An arginine projected from a β-strand of the LPS-assembly lipoprotein LptE from Betaproteobacteria, placing a positive charge among the polar side chains and small greasy patches that faced a 120-residue nanobody. Every structure and binding effect described here was predicted by computation, and none was measured.

Target sequence: MRSLRLAAALALVSALAGCGFQLRGDAPMGIQSIHVSTVGASPVATEVRRRLAGGPTKLSPTLKDAEAHLRINAETPEKSILTLTGAGRVYEYQLRLRVDYQVADAAGKALVEPTQIELRRNLTYSETAPLAKEAEEAQLFTDMRQEAAAVILRRIAVAAGGGPTR

Starting nanobody sequence: DVQLVESGGGLVQAGGSLRLSCAASGFTFDDYWMYWGRQAPGKGREWVSDINYDGSHSYYASSVKGRFTISRDNAKNTLYLQMNNLKPEDTALYYCVKYVDGGGGSEVVWGQGTQVTVSS

Predicted starting complex, target first:
């Protein structure tokens, strides 16, 4: 019985001191709800929605019920020649993913002004394994889209006063 | 039926100005953000500008900032784009854009577009 009274007293003291020890909330972005919209197909938006579904921030189906509005205005994958061999054949491609986005609060004020993320990867070309290289290319774009989604969500959290990712 | 009808396009010389209009019907216009997009020949669609539901905030792509001004008149259900100091690279089909609210996510409604051609 003494151990239960001691535990109850410690719990009571902890509750009374709780205001001074209030740490960051349960919503990592400092926002309870967000609406995500796109102008076209955006696998980055799909990844953003997937990440939000796994966390405390609600994905709002309507703009008017959201504390923030993420708009992905463009997602542009590109592939270009980076280097050539001495025989003039392609040695490396550069893969580039550009994502144009913006974030506004419920009043329409910018949390993140319209801006662009640009991500890059190199891909060595192979004449002997073209299907394996196509699969590698697809995986590299998947990786960049996951990175872009993480970057966007971190920027929202910082702009909303939720602080750095924990 | 949601209807978006763009007008005011045309042929203009570089440095000139045009004012685009978008007449909206079939929805409560002042409940939505409105957008202008464009598509140049052989290129994908490009976001140009948007404006929130009461016109208090507007945003621009870097390629048009300082030259274009978006506005809206909610009493007339009309969206505007004032385009100044036009350049040949502004040549495109210009669209008025509205999102359609849905249970599963965002979709867009596009108008037919109005052609803007800027000669050098």
């Amino acid at each position: 019985m003494r151990s239960l009274r001691l535990a109850a007293a410690l719990a009571l003291v902890s509750a009374l001191a709780g205001c001074g020890f209030q740490l960051r909330g349960d919503a990592p972005m400092g926002i309870q709800s967000i609406h995500v919209s796109t102008v076209g197909a955006s696998p980055v938006a799909t990844e953003v929605r997937r990440r939000l579904a796994g966390g405390p921030t609600k994905l709002s189906p309507t703009l008017k019920d959201a504390e923030a509005h993420l708009r992905i205005n463009a997602e542009t994958p590109e592939k270009s020649i980076l280097t050539l061999t001495g025989a003039g054949r392609v040695y490396e491609y550069q893969l580039r993913l550009r994502v144009d986005y913006q974030v506004a609060d419920a009043a329409g004020k910018a949390l993140v002004e319209p801006t662009q993320i640009e991500l890059r990867r190199n891909l060595t070309y192979s004449e002997t394994a073209p299907l394996a290289k196509e699969a590698e290319e697809a995986q590299l774009f998947t990786d960049m889209r996951q990175e872009a989604a993480a970057v966007i969500l971190r920027r929202i959290a910082v702009a909303a006063g939720g602080g750095p990712t924990r | 039926d949601v209807q978006l009808v763009e007008s005011g396009g045309g042929l203009v010389q570089a440095g000139g100005s045009l004012r685009l209009s978008c007449a909206a019907s079939g929805f409560t216009f002042d409940d939505y953000w409105m957008y202008w997009g464009r598509q140049a020949p052989g290129k994908g669609r490009e976001w140009v500008s948007d404006i929130n539901y009461d016109g208090s905030h507007s945003y621009y792509a870097s390629s048009v900032k300082g030259r274009f001004t978006i506005s809206r008149d909610n009493a007339k259900n009309t969206l505007y784009l004032q385009m100044n100091n036009l350049k040949p690279e502004d040549t495109a089909l210009y669209y008025c854009v509205k999102y359609v609210d849905g249970g599963g996510g965002s979709e867009v409604v596009w108008g037919q577009g109005t052609q803007v051609t800027v000669s050098s």

Residues were numbered sequentially along each chain, with no antibody scheme, which made that arginine the target's R71. In the starting model, the binder's D50 in CDR2 and Y99 in CDR3 both met it, while N52, H57 and Y59 of CDR2 ran along the target loop from A107 to A110. The binder's W33 lay against target L63, A104 and G108, and its framework residue W47 against target N73 and P114.

Trial 1 made the swap D50Y in the starting design. The aspartate had rested against target R71, forming a salt bridge with it and a hydrogen bond with target Q102. The change was expected to reduce affinity, so the start remained the current lead. No reliable binding arrangement emerged for the variant. Tyrosine probably cost the charge pairing while also adding a bulky ring.

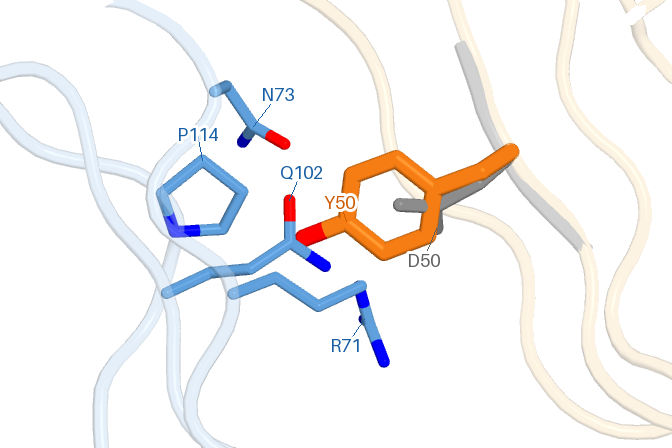
D50Y overlaid on the earlier pose near target R71, N73, Q102 and P114, with the old side chain gray, the new one orange and target residues blue. These views use one predicted model apiece and draw its polar contacts as dashes; a bond that most other predictions lack is treated as absent in the text.

Trial 2 tried D50E, lengthening the same partner of target R71 and Q102 by one methylene group. This too was expected to reduce affinity, and the variant could not be placed with confidence. Since glutamate kept the negative charge, the result suggested that the site also depended on the shorter reach of aspartate.

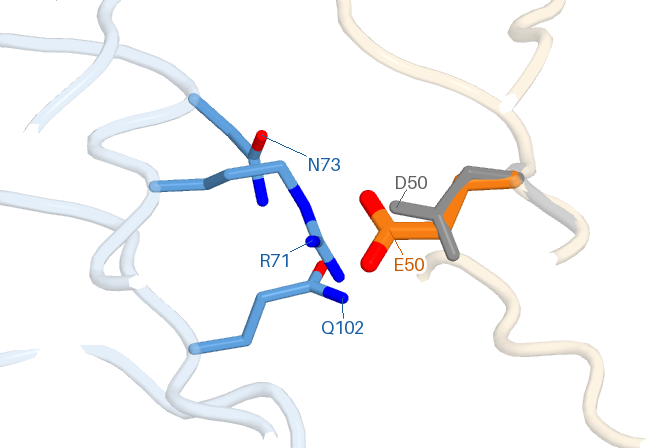
D50E overlaid on the earlier pose, beside target R71, N73 and Q102.

In trial 3, N52Q extended a CDR2 amide that had hydrogen-bonded to the backbone of target A107. A reduction in affinity was expected, and asparagine stayed. The modelled complex was uncertain, but a backbone partner has little freedom to adjust, so the longer side chain may have overshot it.

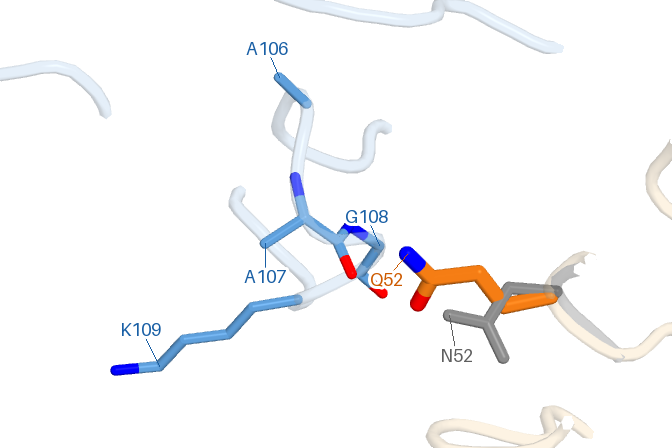
N52Q superimposed on the earlier pose, with target A106, A107, G108 and K109.

Trial 4 moved to CDR3 with V108A, at a binder valine that had only grazed target T38 and V39. The swap was expected to enhance affinity greatly, and the variant became the current lead. The alanine made no lasting contact with the target, but the binder's W47 now packed against target V39. Trimming the branched side chain may have let neighbouring residues settle more closely, although the contacts alone did not explain so large a gain.

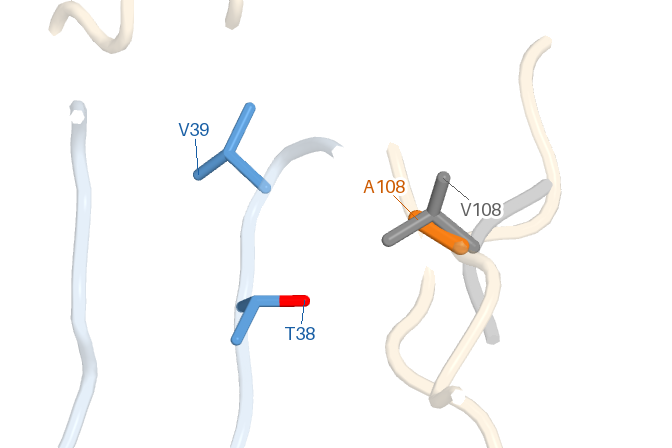
The binder's V108A, next to target T38 and V39.

With V108A carried forward, trial 5 introduced H57R in CDR2, where the histidine had lain against target G108 and K109. Affinity was expected to be sharply reduced. The variant had no dependable pose. One plausible cause was that a long, positively charged side chain sat poorly beside the target's lysine.

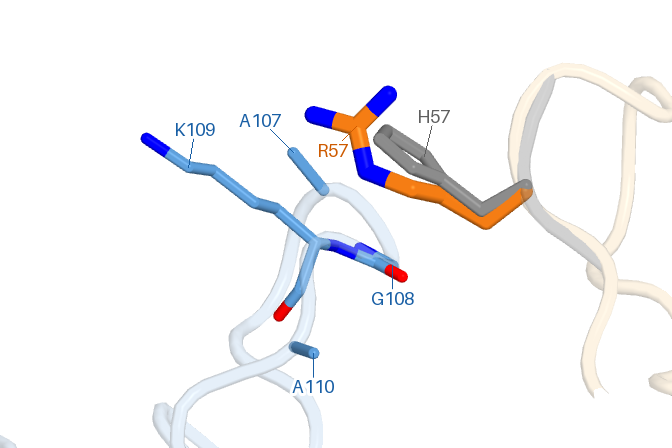
H57R laid onto the earlier pose, along target A107, G108, K109 and A110.

Trial 6 replaced the same ring, on target G108 and K109, with a small hydroxyl side chain through H57S. The swap was expected to reduce affinity greatly, and it left the binder's position unresolved. Serine added no charge, so repulsion could not account for both results. Loss of the ring's flat surface against the loop was a likelier common cause.

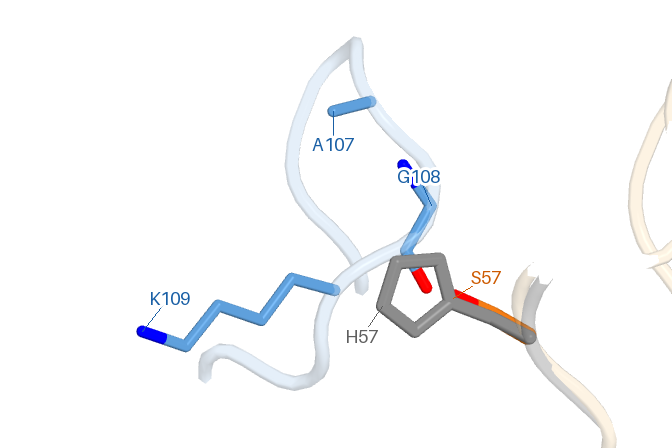
H57S laid onto the earlier pose, beside target A107, G108 and K109.

Trial 7 made Y99Q in CDR3. In the current lead, this tyrosine packed against target S37 and R71 and also hydrogen-bonded to that arginine. Glutamine was expected to reduce affinity and was not kept. It still touched target S37 and formed hydrogen bonds to target S37 and H69, but it no longer engaged R71. The new polar contacts apparently did not repay the loss of an aromatic ring against the arginine.

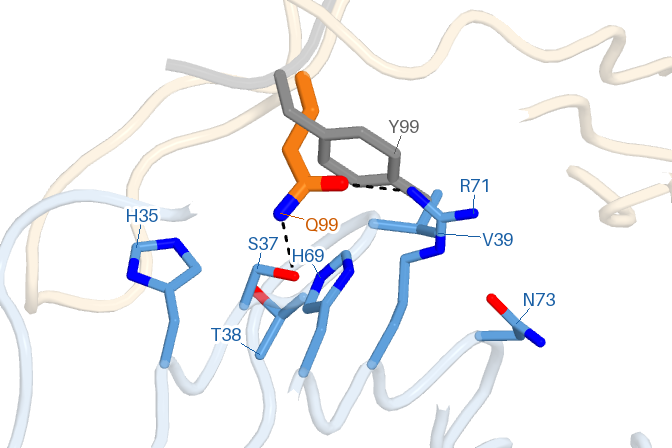
Y99Q among target H35, S37, T38, V39, H69, R71 and N73.

In trial 8, Y59N altered a CDR2 tyrosine that had hydrogen-bonded to the backbone of target G108 and A110 while packing against target A110 and P114. The expected reduction in affinity was large, and no trustworthy arrangement was found. Asparagine could offer hydrogen bonds, but it probably lacked both the reach to the loop and the surface to cover the proline.

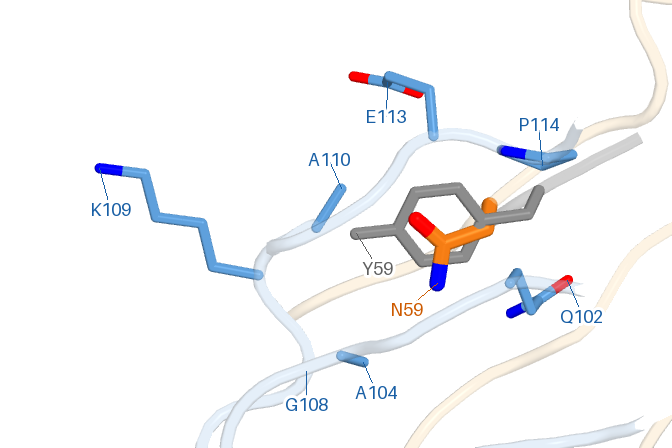
Y59N with target Q102, A104, G108, K109, A110, E113 and P114.

Trial 9, Y99A, cut the tyrosine that met target S37 and R71 down to a methyl group. This was expected to reduce affinity severely, leaving no clear binding mode. The loss exceeded that with glutamine, perhaps because alanine could neither fill the space nor supply substitute hydrogen bonds.

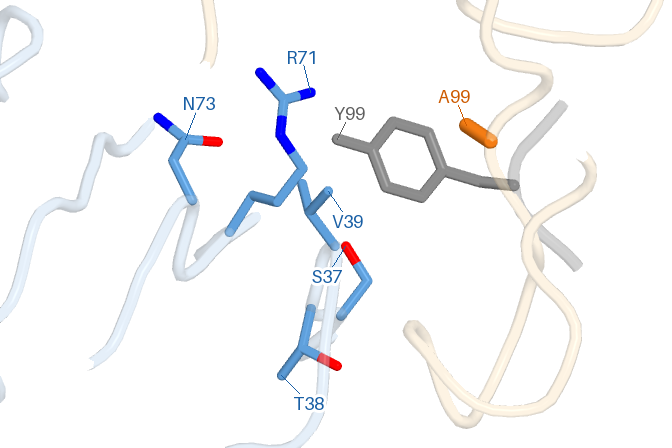
Y99A facing target S37, T38, V39, R71 and N73.

Trial 10 used H57F to exchange one aromatic ring for another over target G108 and K109. Phenylalanine was expected to reduce affinity greatly, and its contacts could not be assigned reliably. A flat ring alone therefore seemed insufficient. Together with arginine and serine, it pointed to a need for histidine's particular combination of compact shape and polar nitrogens.

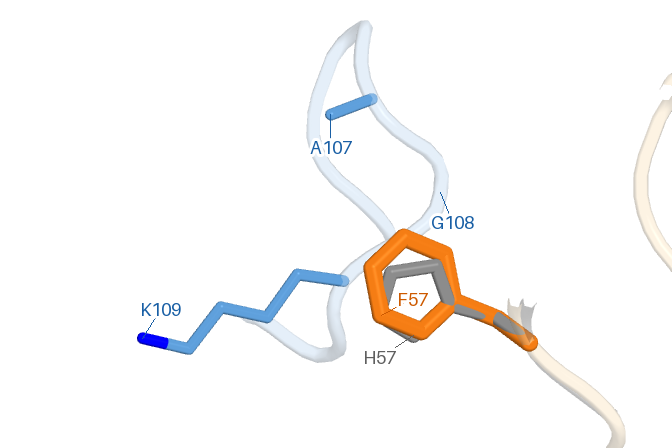
H57F superimposed on the earlier pose, with target A107, G108 and K109.

Trial 11 turned to CDR1 with Y35R, at a tyrosine that leaned on target V39 in the current lead. The swap was expected to bring a steep reduction in affinity. No convincing complex resulted. Arginine presumably made a poor neighbour for the nonpolar valine, and it may also have brought positive charge too near target R71.

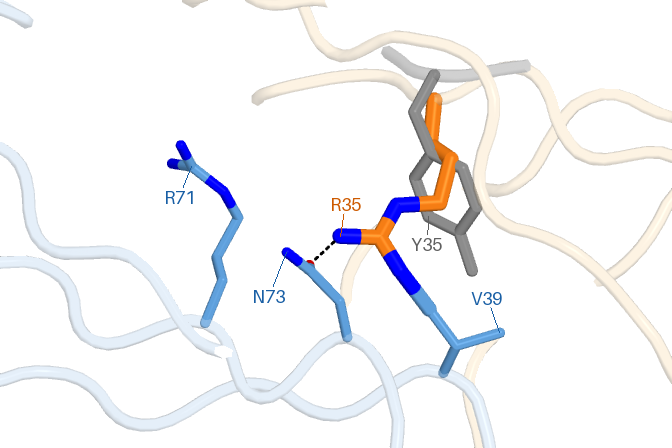
The binder's Y35R, near target V39, R71 and N73.

In trial 12, Y59R put a long, flexible side chain in place of the tyrosine spanning target G108, A110 and P114. Affinity was again expected to be greatly reduced, with the binder's placement in doubt. Arginine had the length that asparagine lacked, so reach and hydrogen-bond donors apparently could not replace a rigid ring tipped with a hydroxyl.

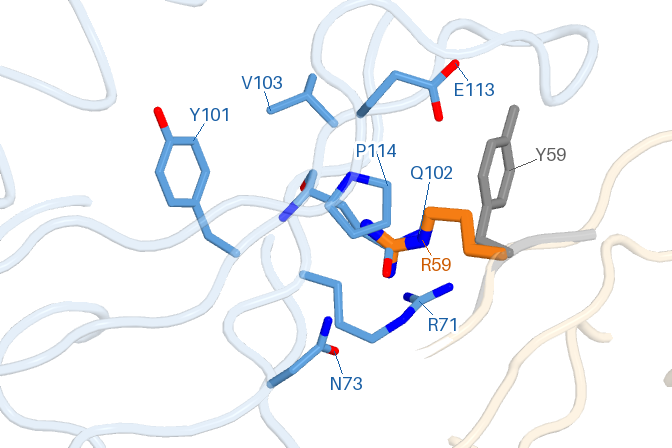
Y59R overlaid on the earlier pose, among target R71, N73, Y101, Q102, V103, E113 and P114.

Trial 13 made Y53P in CDR2, where the tyrosine had only brushed target A106. Proline was expected to enhance affinity greatly, and it joined V108A in the current lead. It packed against L63 on a target helix, and hydrogen bonds appeared elsewhere: from binder W33 to target H69, from binder H57 to the backbone of target A107, and from binder Y99 to target N73. In exchange, binder W47 left target V39, and binder G102 lost a backbone hydrogen bond with target P61. Because proline restricts the backbone, it may have held CDR2 in a shape that seated the wider interface better, besides adding a nonpolar contact of its own.

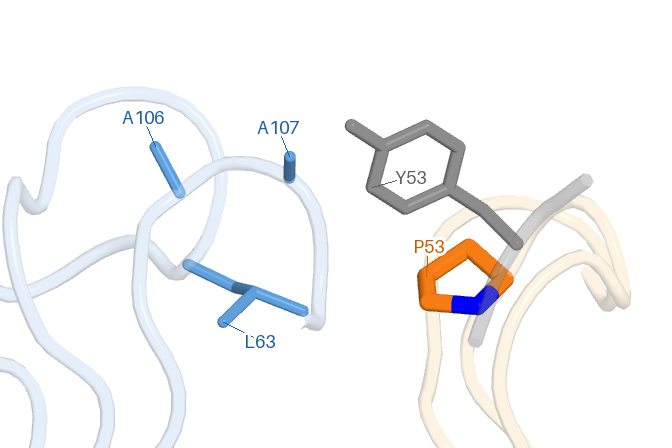
Y53P beside target L63, A106 and A107.

Trial 14 applied Y99F to that lead, removing only the hydroxyl from a tyrosine that now packed against target S37, V39 and R71 and hydrogen-bonded to target N73. The swap was expected to reduce affinity, so tyrosine was retained. Phenylalanine lay against target S37, T38 and V39, and binder D101 picked up a contact with target T62, but the ring's links to R71 and N73 were gone. The hydroxyl probably both supplied a bond and helped orient the ring toward the arginine.

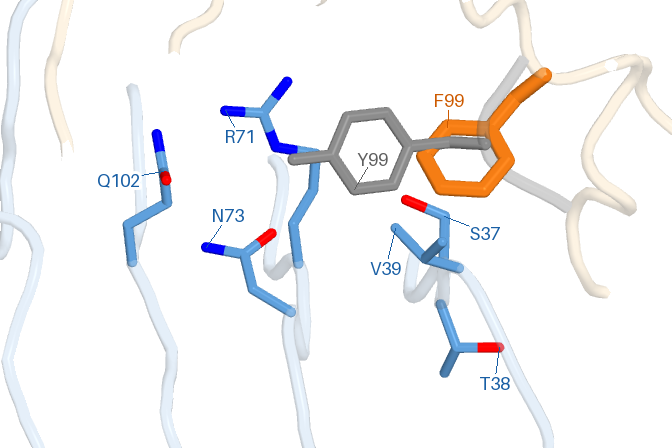
Y99F with target S37, T38, V39, R71, N73 and Q102.

Trial 15 tried Y59T, placing a hydroxyl on a short, branched side chain where tyrosine had bonded to the target backbone at G108 and A110 and covered target P114. Threonine was expected to reduce affinity sharply, and it yielded no credible pose. Its hydroxyl probably fell well short of the loop. Like asparagine and arginine, it also had no ring to lay against the proline.

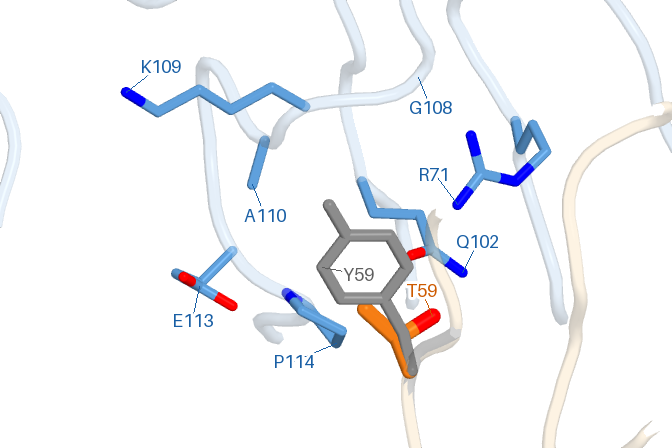
Y59T laid onto the earlier pose, near target R71, Q102, G108, K109, A110, E113 and P114.

In trial 16, Y32G removed the side chain of a CDR1 tyrosine that had made no persistent contact with the target. The swap was expected to enhance affinity and was carried into the current lead. Glycine only skimmed target L63, too little contact to explain the result. Less bulk or a freer backbone may have eased the fit of the binder's adjacent W33.

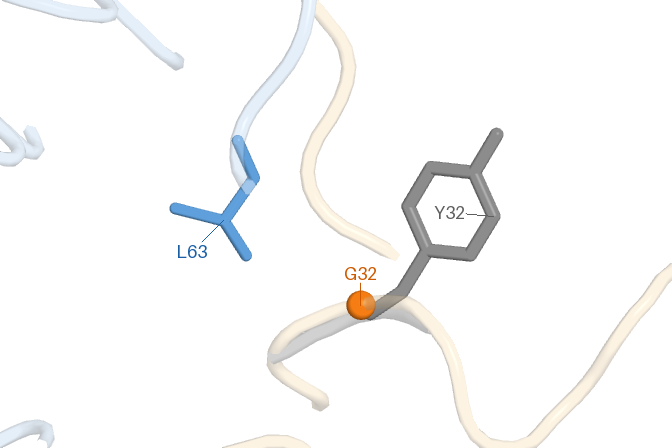
Y32G near target L63.

The best design overall combined V108A, Y53P and Y32G. Together these swaps were expected to enhance affinity greatly over the start, and the interface was predicted with confidence.

Final nanobody sequence: DVQLVESGGGLVQAGGSLRLSCAASGFTFDDGWMYWGRQAPGKGREWVSDINPDGSHSYYASSVKGRFTISRDNAKNTLYLQMNNLKPEDTALYYCVKYVDGGGGSEAVWGQGTQVTVSS

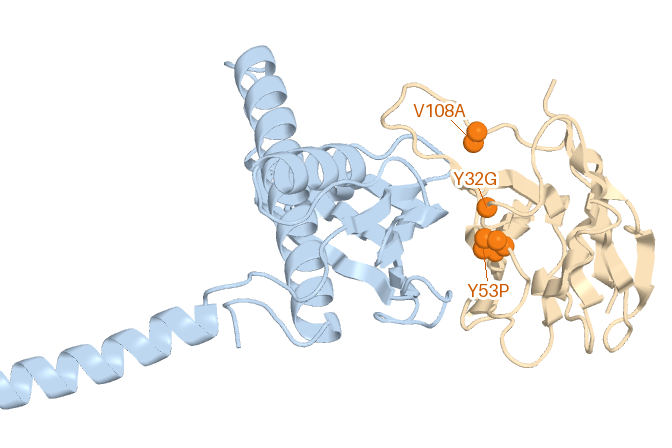
The whole final complex, with the target pale blue, the binder pale orange and the side chains that differ from the start as orange spheres.

The predictions favored a binder that met target R71 with a short acid and an aromatic ring: D50 for the salt bridge and the bond to target Q102, and Y99 for packing across the strands, with its hydroxyl on target N73. Along the target's A107 to A110 loop, they favored side chains sized to bond with backbone, namely the short amide of N52, the small polar ring of H57 and the full tyrosine of Y59, which also covered target P114.

Nonpolar packing surrounded these contacts. The binder's W33 and P53 met target L63, its W47 lay on target N73 and P114, and its Y35, V97, A108 and W110 gathered around target V39. In the final model, binder V100 also paired backbone to backbone with target T38, and binder D101 formed a salt bridge with target R49, although no swap tested either.

The changes to avoid, by these predictions, were lengthening the binder's D50 or N52, trading away the polar rings at its positions 57, 59 and 99, and putting arginine at 35, 57 or 59. At binder positions 32, 53 and 108, where larger side chains had made little or no contact, the predictions favored compact residues: glycine, proline and alanine, respectively.